# Fitting a helical minibinder to the loops of a DUF7678 domain

This site on a DUF7678 domain-containing protein from the Terrabacteria group posed a problem of mixed chemistry. Its loops offered nonpolar side chains, including methionine, phenylalanine and proline, interspersed with both acids and bases. A binder had to cover that uneven surface while accommodating charges of either sign.

Target sequence: MKIDRNAFDARRSNWVSGSHDGYTFEAKVFAEPSMFGIPTPRFEDGGNVSKLVIRDAEGREVYAYDRGPCYGETVPHYADVANEIVAALEAEFCEEA

Starting binder sequence: QEAADVAAHRHVSREMIRIIREVIALHRGPDAQSAASQRRIRELNAELARYIVEYSELVRRRRPYMGLPENY

This is the structural model for those sequences.
């Protein structure tokens, strides 16, 4: 998995991009979890990723989360890809209290 | 009032997660292509769509309490 830290722009704050398994993604991440974040095993009430868009190799949006589910969440393969991306972003950016 | 809004936000969020997990389980199950499973998936997706609308309203109500920007 590649996380493009150069896309994390302090002026626009909290946005990262990257690629995983032929998909690309853009995400809004924070140092702390919130109820707006995608739930994870560690943060069942919401993690540190509040927005996530995943695109396939053709550039089509196949998954979107925007402070809550939008679409793609009920498609098993896209949910699996999203869960892997979120776990990596949690490990990279979430500060443990 | 804030406590009630937090509880409502948590409830709707958990219901959406439950529905998403159930739809995924139906897709992965041995009877995924059956008429009964497909009907249940349609019903669950319709319920999810209703919760998504309710959720967007809860997010709007909670932003002022949390001091979050409109685009959070």
């Amino acid at each position: 998995m590649k996380i493009d830290r150069n896309a994390f722009d302090a002026r626009r704050s909290n946005w990262v991009s990257g690629s995983h398994d032929g998909y690309t993604f853009e995400a809004k991440v924070f140092a702390e979890p919130s109820m707006f974040g995608i739930p994870t095993p560690r943060f069942e009430d919401g993690g540190n990723v509040s927005k996530l868009v995943i695109r396939d190799a053709e550039g089509r949006e196949v998954y979107a989360y925007d402070r809550g589910p939008c679409y793609g969440e009920t498609v098993p393969h896209y949910a699996d890809v999203a869960n892997e991306i979120v776990a990596a972003l949690e490990a990279e950016f979430c500060e443990e209290a | 009032q804030e406590a009630a809004d937090v509880a409502a936000h948590r409830h709707v969020s958990r219901e959406m997660i439950r529905i998403i997990r159930e739809v995924i389980a139906l897709h992965r199950g041995p009877d995924a292509q059956s008429a009964a499973s497909q009907r249940r998936i349609r019903e669950l997706n319709a319920e999810l769509a209703r919760y998504i609308v309710e959720y967007s309203e809860l997010v709007r109500r909670r932003r002022p309490y949390m001091g979050l920007p409109e685009n959070y």

In the 72-residue binder, the first helix ran from target Met35 and Asp45 to target Pro76 and Asp80. The second helix and the C-terminal loop lay around target Phe36 and Arg67. Every structure and binding outcome here came from computation, not experiment.

## Ile24Lys/Arg63Val

The Ile24Lys/Arg63Val mutant was a far poorer predicted binder than the start. It could not be placed reliably on the target, so its contacts were unknown. Binder Ile24 had rested on target Thr74 and Pro76, where a charge may have been unwelcome, but neither mutation was tested alone.

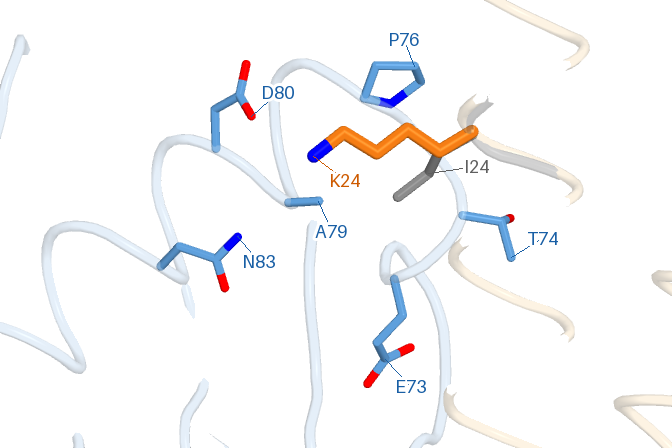
Ile24Lys laid onto the earlier pose near target Thr74 and Pro76, with the old side chain gray, the new one orange and target residues blue. The close-ups each come from a single predicted structure, whose polar contacts are dashed; only those that persist from model to model count as bonds in the text.

## Asn71Asp

Asn71Asp left predicted binding about where it was. This loop residue kept its backbone hydrogen bond to target Lys51 and added a backbone hydrogen bond and salt bridge to target Lys28. The cost of desolvating the charges may have offset the gain.

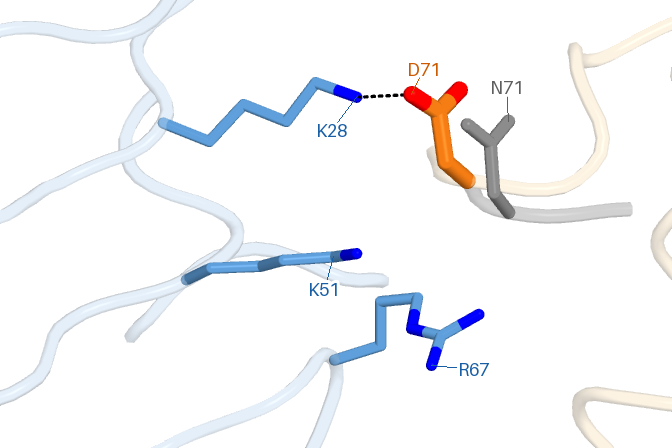
Asn71Asp beside target Lys28, Lys51 and Arg67.

## Arg63Leu

Arg63Leu gave a better predicted binder and became the best design so far. The arginine, on the second helix, had sat close to target Arg67, whereas leucine packed against target Phe36. Binder Val59 and Glu70 also gained contacts with target Arg67. Trading charge repulsion for nonpolar packing probably explained the improvement.

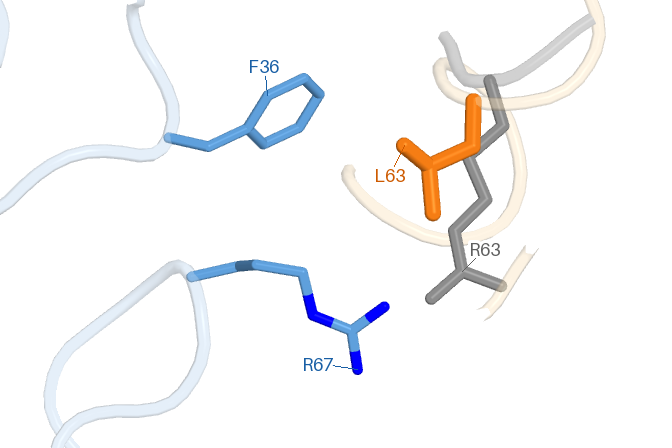
Arg63Leu with target Phe36 and Arg67.

## Tyr72Leu

On that new background, the predicted effect of Tyr72Leu was negative. The terminal tyrosine had touched target Phe30 and Phe36, with a backbone hydrogen bond to target Ser50. Leucine kept only the Phe30 contact, suggesting that it could not span both rings.

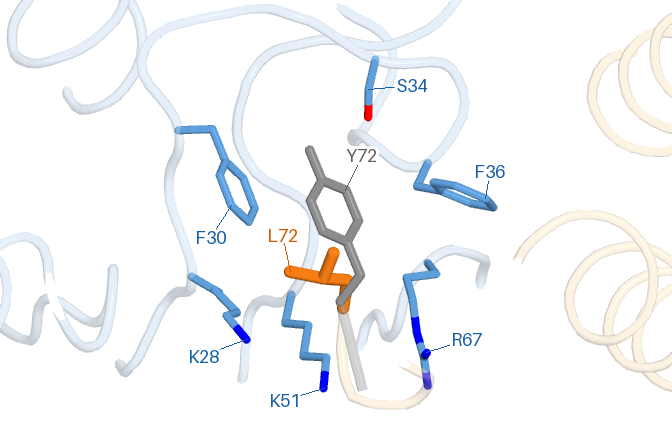
Tyr72Leu among target Phe30, Phe36 and their neighbours.

## Ile17Thr

Ile17Thr made little difference to predicted binding. The smaller side chain on the first helix nearly lost touch with target Pro39, while binder Leu48 picked up target Glu73. The isoleucine's packing appeared dispensable.

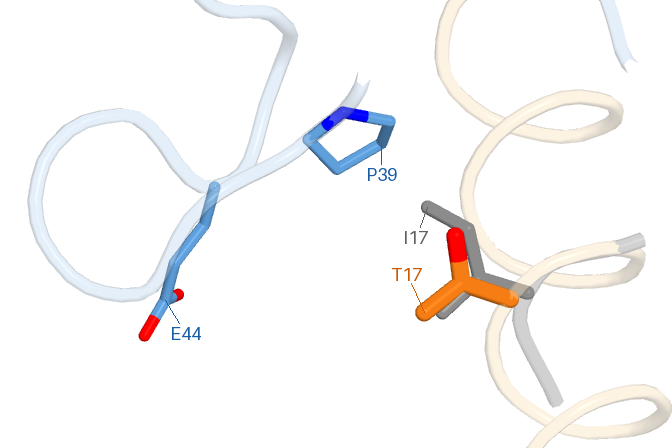
Ile17Thr near target Pro39 and Glu44.

## Tyr72Phe

The predicted effect of Tyr72Phe was neutral. Phenylalanine still reached target Phe30 and Phe36, although the backbone hydrogen bond to target Ser50 disappeared. Set beside the leucine mutant, this suggested that the aromatic ring mattered more than that bond or the hydroxyl.

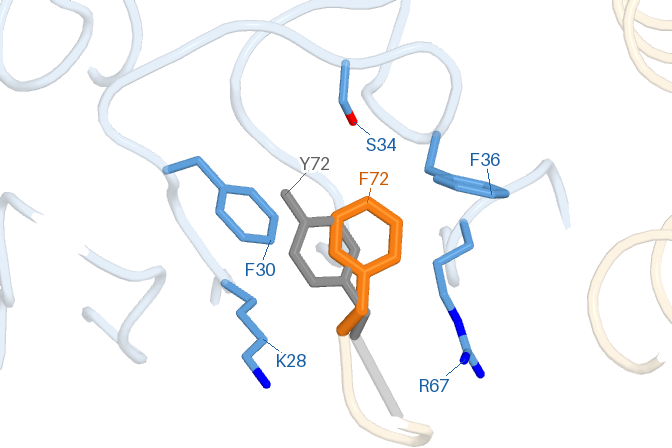
Tyr72Phe with target Phe30, Ser34 and Phe36.

## Arg28Glu/Glu70Lys

Arg28Glu/Glu70Lys was a poorer predicted binder than the best design so far. Binder residue 28 still lay against target Pro76, but its salt bridge to target Asp80 became a meeting of like charges. Binder Lys70 preserved the backbone hydrogen bond to target Arg67. The reversal at 28 was the likelier cause, though it was not isolated.

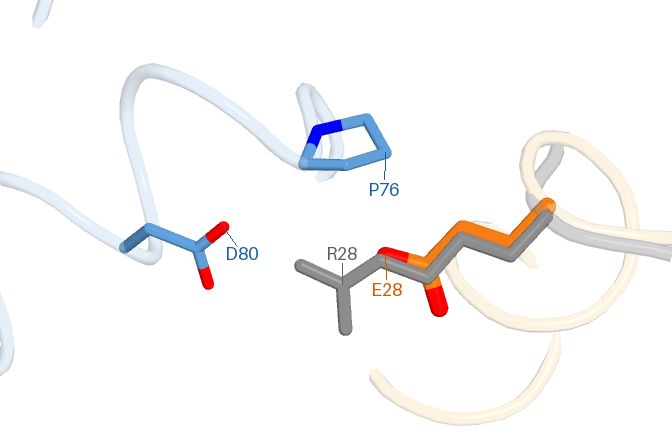
Arg28Glu beside target Pro76 and Asp80.

## His27Arg/Asn71Asp

With His27Arg/Asn71Asp, predicted binding was essentially unchanged. Binder Arg27 kept the histidine's contact with target Pro76 and added hydrogen bonds to target Thr74, while binder Asp71 again paired with target Lys28. These polar contacts may simply have replaced equally good ones with water.

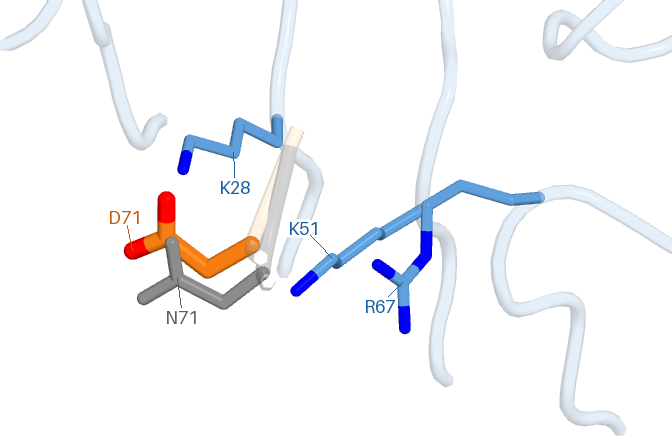
Asn71Asp in the double mutant, near target Lys28, Lys51 and Arg67.

## Arg62Ile

Arg62Ile produced a far better predicted binder and joined Arg63Leu in the best design so far. The arginine on the second helix had only grazed target Met35, but isoleucine packed against it. A compact hydrocarbon side chain plausibly suited the methionine well enough to outweigh the lost contact between binder His9 and target Phe36.

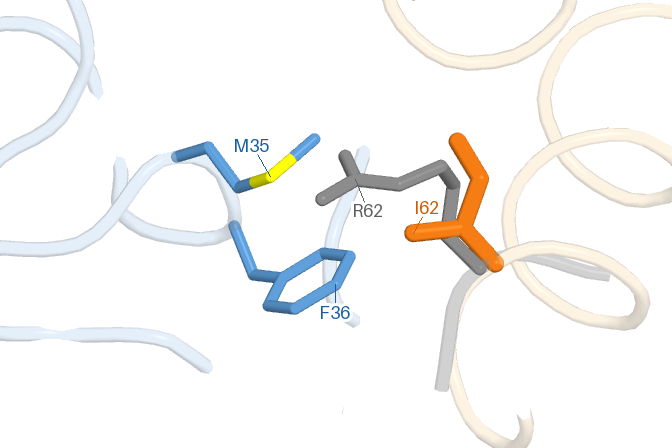
Arg62Ile next to target Met35 and Phe36.

## Arg28Met/Tyr72Asp

The predicted effect of Arg28Met/Tyr72Asp was strongly negative. Binder Met28 stayed on target Pro76 but could not form the salt bridge to target Asp80. Binder Asp72 left target Phe30 and Phe36 and merely brushed target Lys51. Both ends of the interface lost contacts, and their shares of the damage could not be separated.

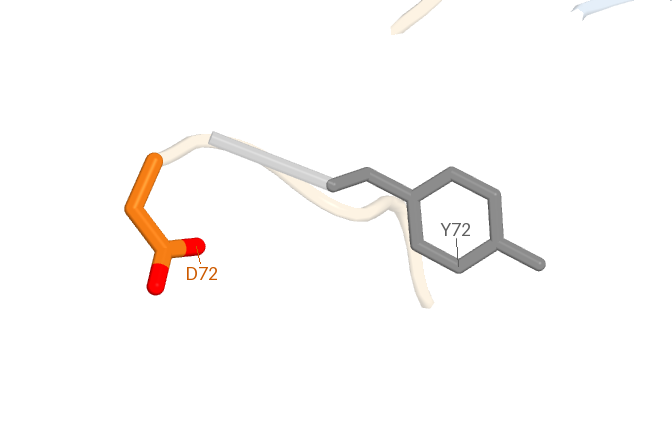
Tyr72Asp with the old binder laid onto the new pose and no target residue near enough to draw.

## Ile62Phe

Ile62Phe was a far poorer predicted binder. The ring reached target Phe36 as well as Met35, yet binder Arg10 lost its salt bridge to target Asp45. The extra bulk may have disturbed the seating of the helices, implying that this position needed the right shape as well as nonpolar character.

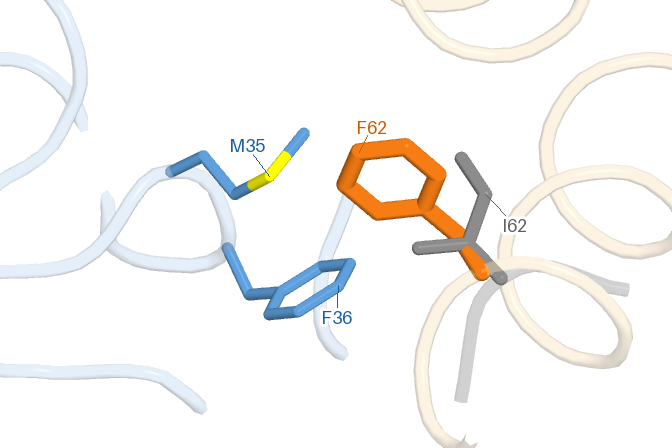
Ile62Phe alongside target Met35 and Phe36.

## Val59Ile/Glu70Asp

Val59Ile/Glu70Asp came out level with the best design so far in predicted binding. Binder Ile59 kept target Phe36 but lost target Arg67, and binder Leu68 settled against that phenylalanine. Binder Asp70 retained the backbone hydrogen bond to target Arg67, consistent with a conservative exchange.

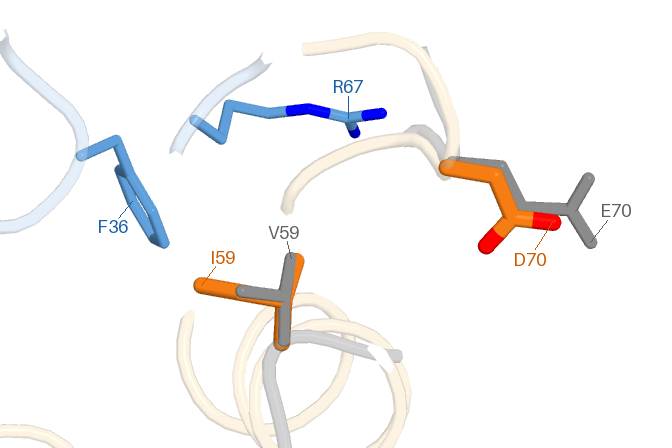
Val59Ile/Glu70Asp around target Phe36 and Arg67.

## Ile24Phe/Arg28Asn

Ile24Phe/Arg28Asn had a large negative predicted effect. Binder Phe24 added target Glu73 and Ala79 to its existing partners, but binder Asn28 made no lasting contact, giving up target Pro76 and Asp80. Binder Ile20 also came away from target Pro69 and Thr74. Crowding by the ring, the missing salt bridge or both could have been responsible.

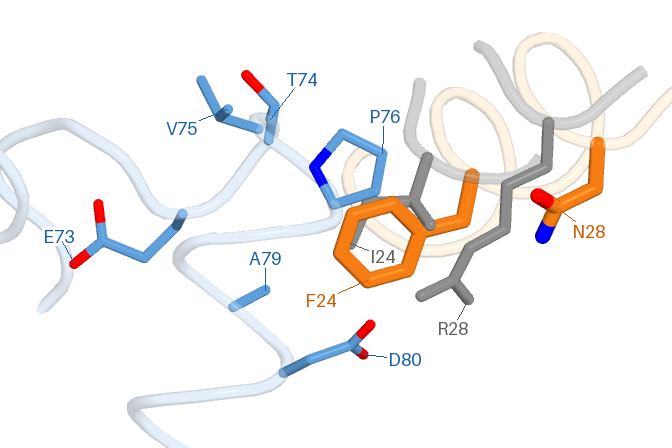
Ile24Phe/Arg28Asn facing target Glu73, Thr74, Pro76, Ala79 and Asp80.

## Arg10His/Asn71Tyr

The Arg10His/Asn71Tyr mutant was a poorer predicted binder. At binder position 10, a hydrogen bond replaced the salt bridge to target Asp45. Binder Tyr71 gained target Phe30 but lost the backbone bond to target Lys51, and binder Glu70 switched from target Arg67 to Lys28. Either the lost charge pair or the rearranged loop might have accounted for the decline.

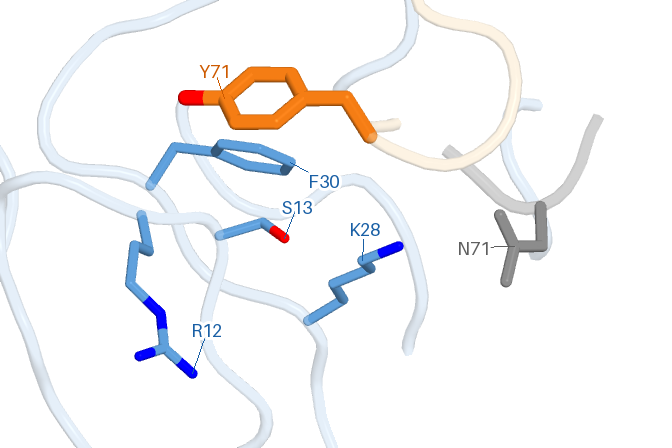
Asn71Tyr near target Lys28 and Phe30, with the old binder laid onto the new pose.

## Ile20Arg

For Ile20Arg, the predicted effect was negative. This isoleucine on the first helix had nestled among target Pro69, Glu73 and Thr74. Arginine instead formed a salt bridge with target Glu73 and a hydrogen bond to the backbone of target Pro39. The pose shifted, and binder Val23 and Ile24 lost their packing, which the new contacts apparently did not repay.

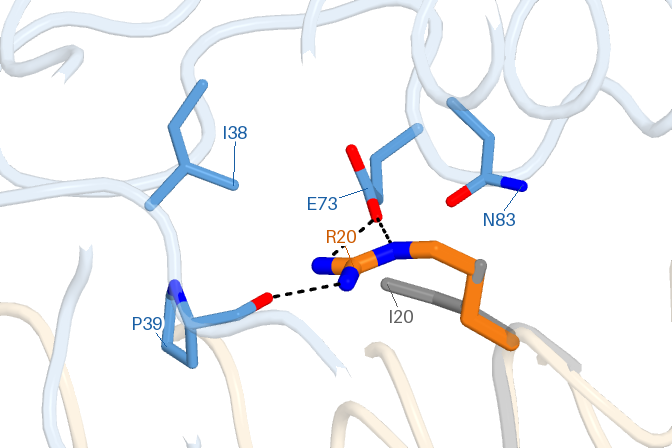
Ile20Arg near target Pro39 and Glu73, with the old binder superposed on the new pose.

## Leu63Met

Leu63Met yielded a poorer predicted binder. Methionine kept target Phe36 and reached target Arg67, but the surrounding packing changed. Despite gains elsewhere, binder Met66 lost target Phe36 and binder Ile52 lost target Pro69. The shorter, less flexible leucine may have fitted better, though these mixed changes did not settle the cause.

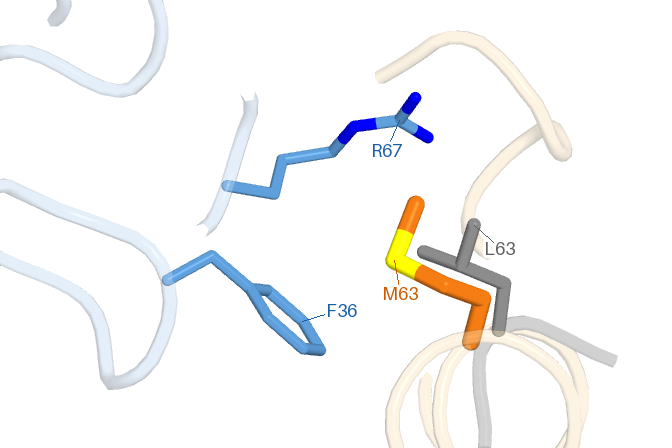
Leu63Met beside target Phe36 and Arg67.

## Val59Leu/Leu68Met

Together, Val59Leu/Leu68Met had a negative predicted effect. Binder Leu59 touched target Phe36 and Arg67 as valine had, while binder Met68 lost an already marginal contact with that phenylalanine. Backbone hydrogen bonds from binder Glu70 to target Arg67 and from binder Asn71 to target Lys28 disappeared, with Glu70 taking over the lysine. Either mutation could have unsettled the loop.

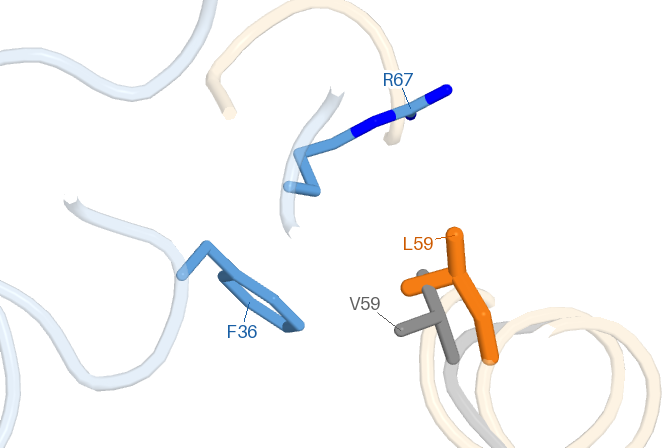
Val59Leu with target Phe36 and Arg67.

## Ile17Gln/Tyr55Thr

Ile17Gln/Tyr55Thr was a better predicted binder, and both mutations were kept. Binder Gln17 still packed against target Pro39 and added a hydrogen bond to the backbone of target Glu44, while binder Arg14 gained a salt bridge with that glutamate. Binder Thr55 gave up the tyrosine's hydrogen bond to the target Arg67 backbone and most of its packing on target Arg67 and Gly68. Better polar pairing along the first helix was a plausible explanation, but the smaller residue at 55 might also have helped the binder settle.

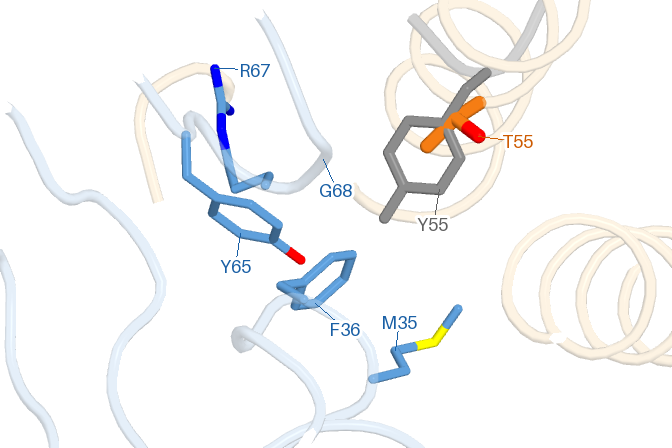
Tyr55Thr near target Phe36, Arg67 and Gly68.

## Ile17Gln/Tyr55Thr/Arg62Ile/Arg63Leu

The best design overall carried these four mutations. It was a far better predicted binder than the start, and its interface was modelled with confidence.

Final binder sequence: QEAADVAAHRHVSREMQRIIREVIALHRGPDAQSAASQRRIRELNAELARYIVETSELVRRILPYMGLPENY

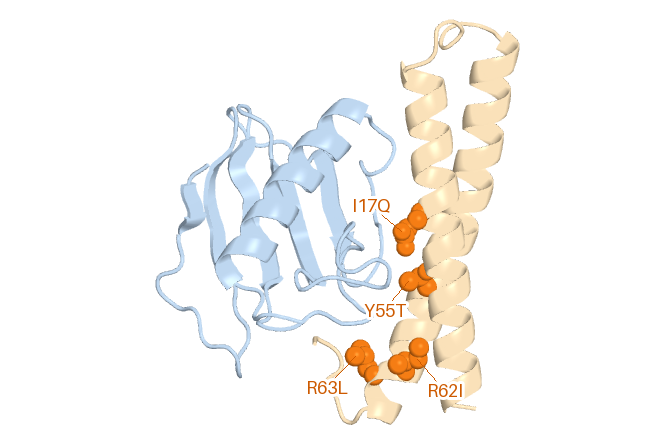
The final complex, with the target pale blue, the binder pale orange and the side chains that differ from the start as orange spheres.

The predictions favored compact, branched nonpolar residues against target Met35 and Phe36, specifically isoleucine at binder position 62 and leucine at 63. Arginine at either position, phenylalanine at 62 and methionine at 63 all fared worse. At binder position 72, they favored an aromatic ring spanning target Phe30 and Phe36.

Along the first helix, they favored nonpolar packing by binder Ile20 and Ile24 around target Thr74, flanked by binder Arg10 and Arg28 paired with target Asp45 and Asp80. Binder Gln17 and Thr55 were favored as a pair, and the evidence for positions 10, 24 and 28 likewise came from double mutants. The changes to avoid, by these predictions, were those that sacrificed this packing or these salt bridges, even when they added contacts elsewhere.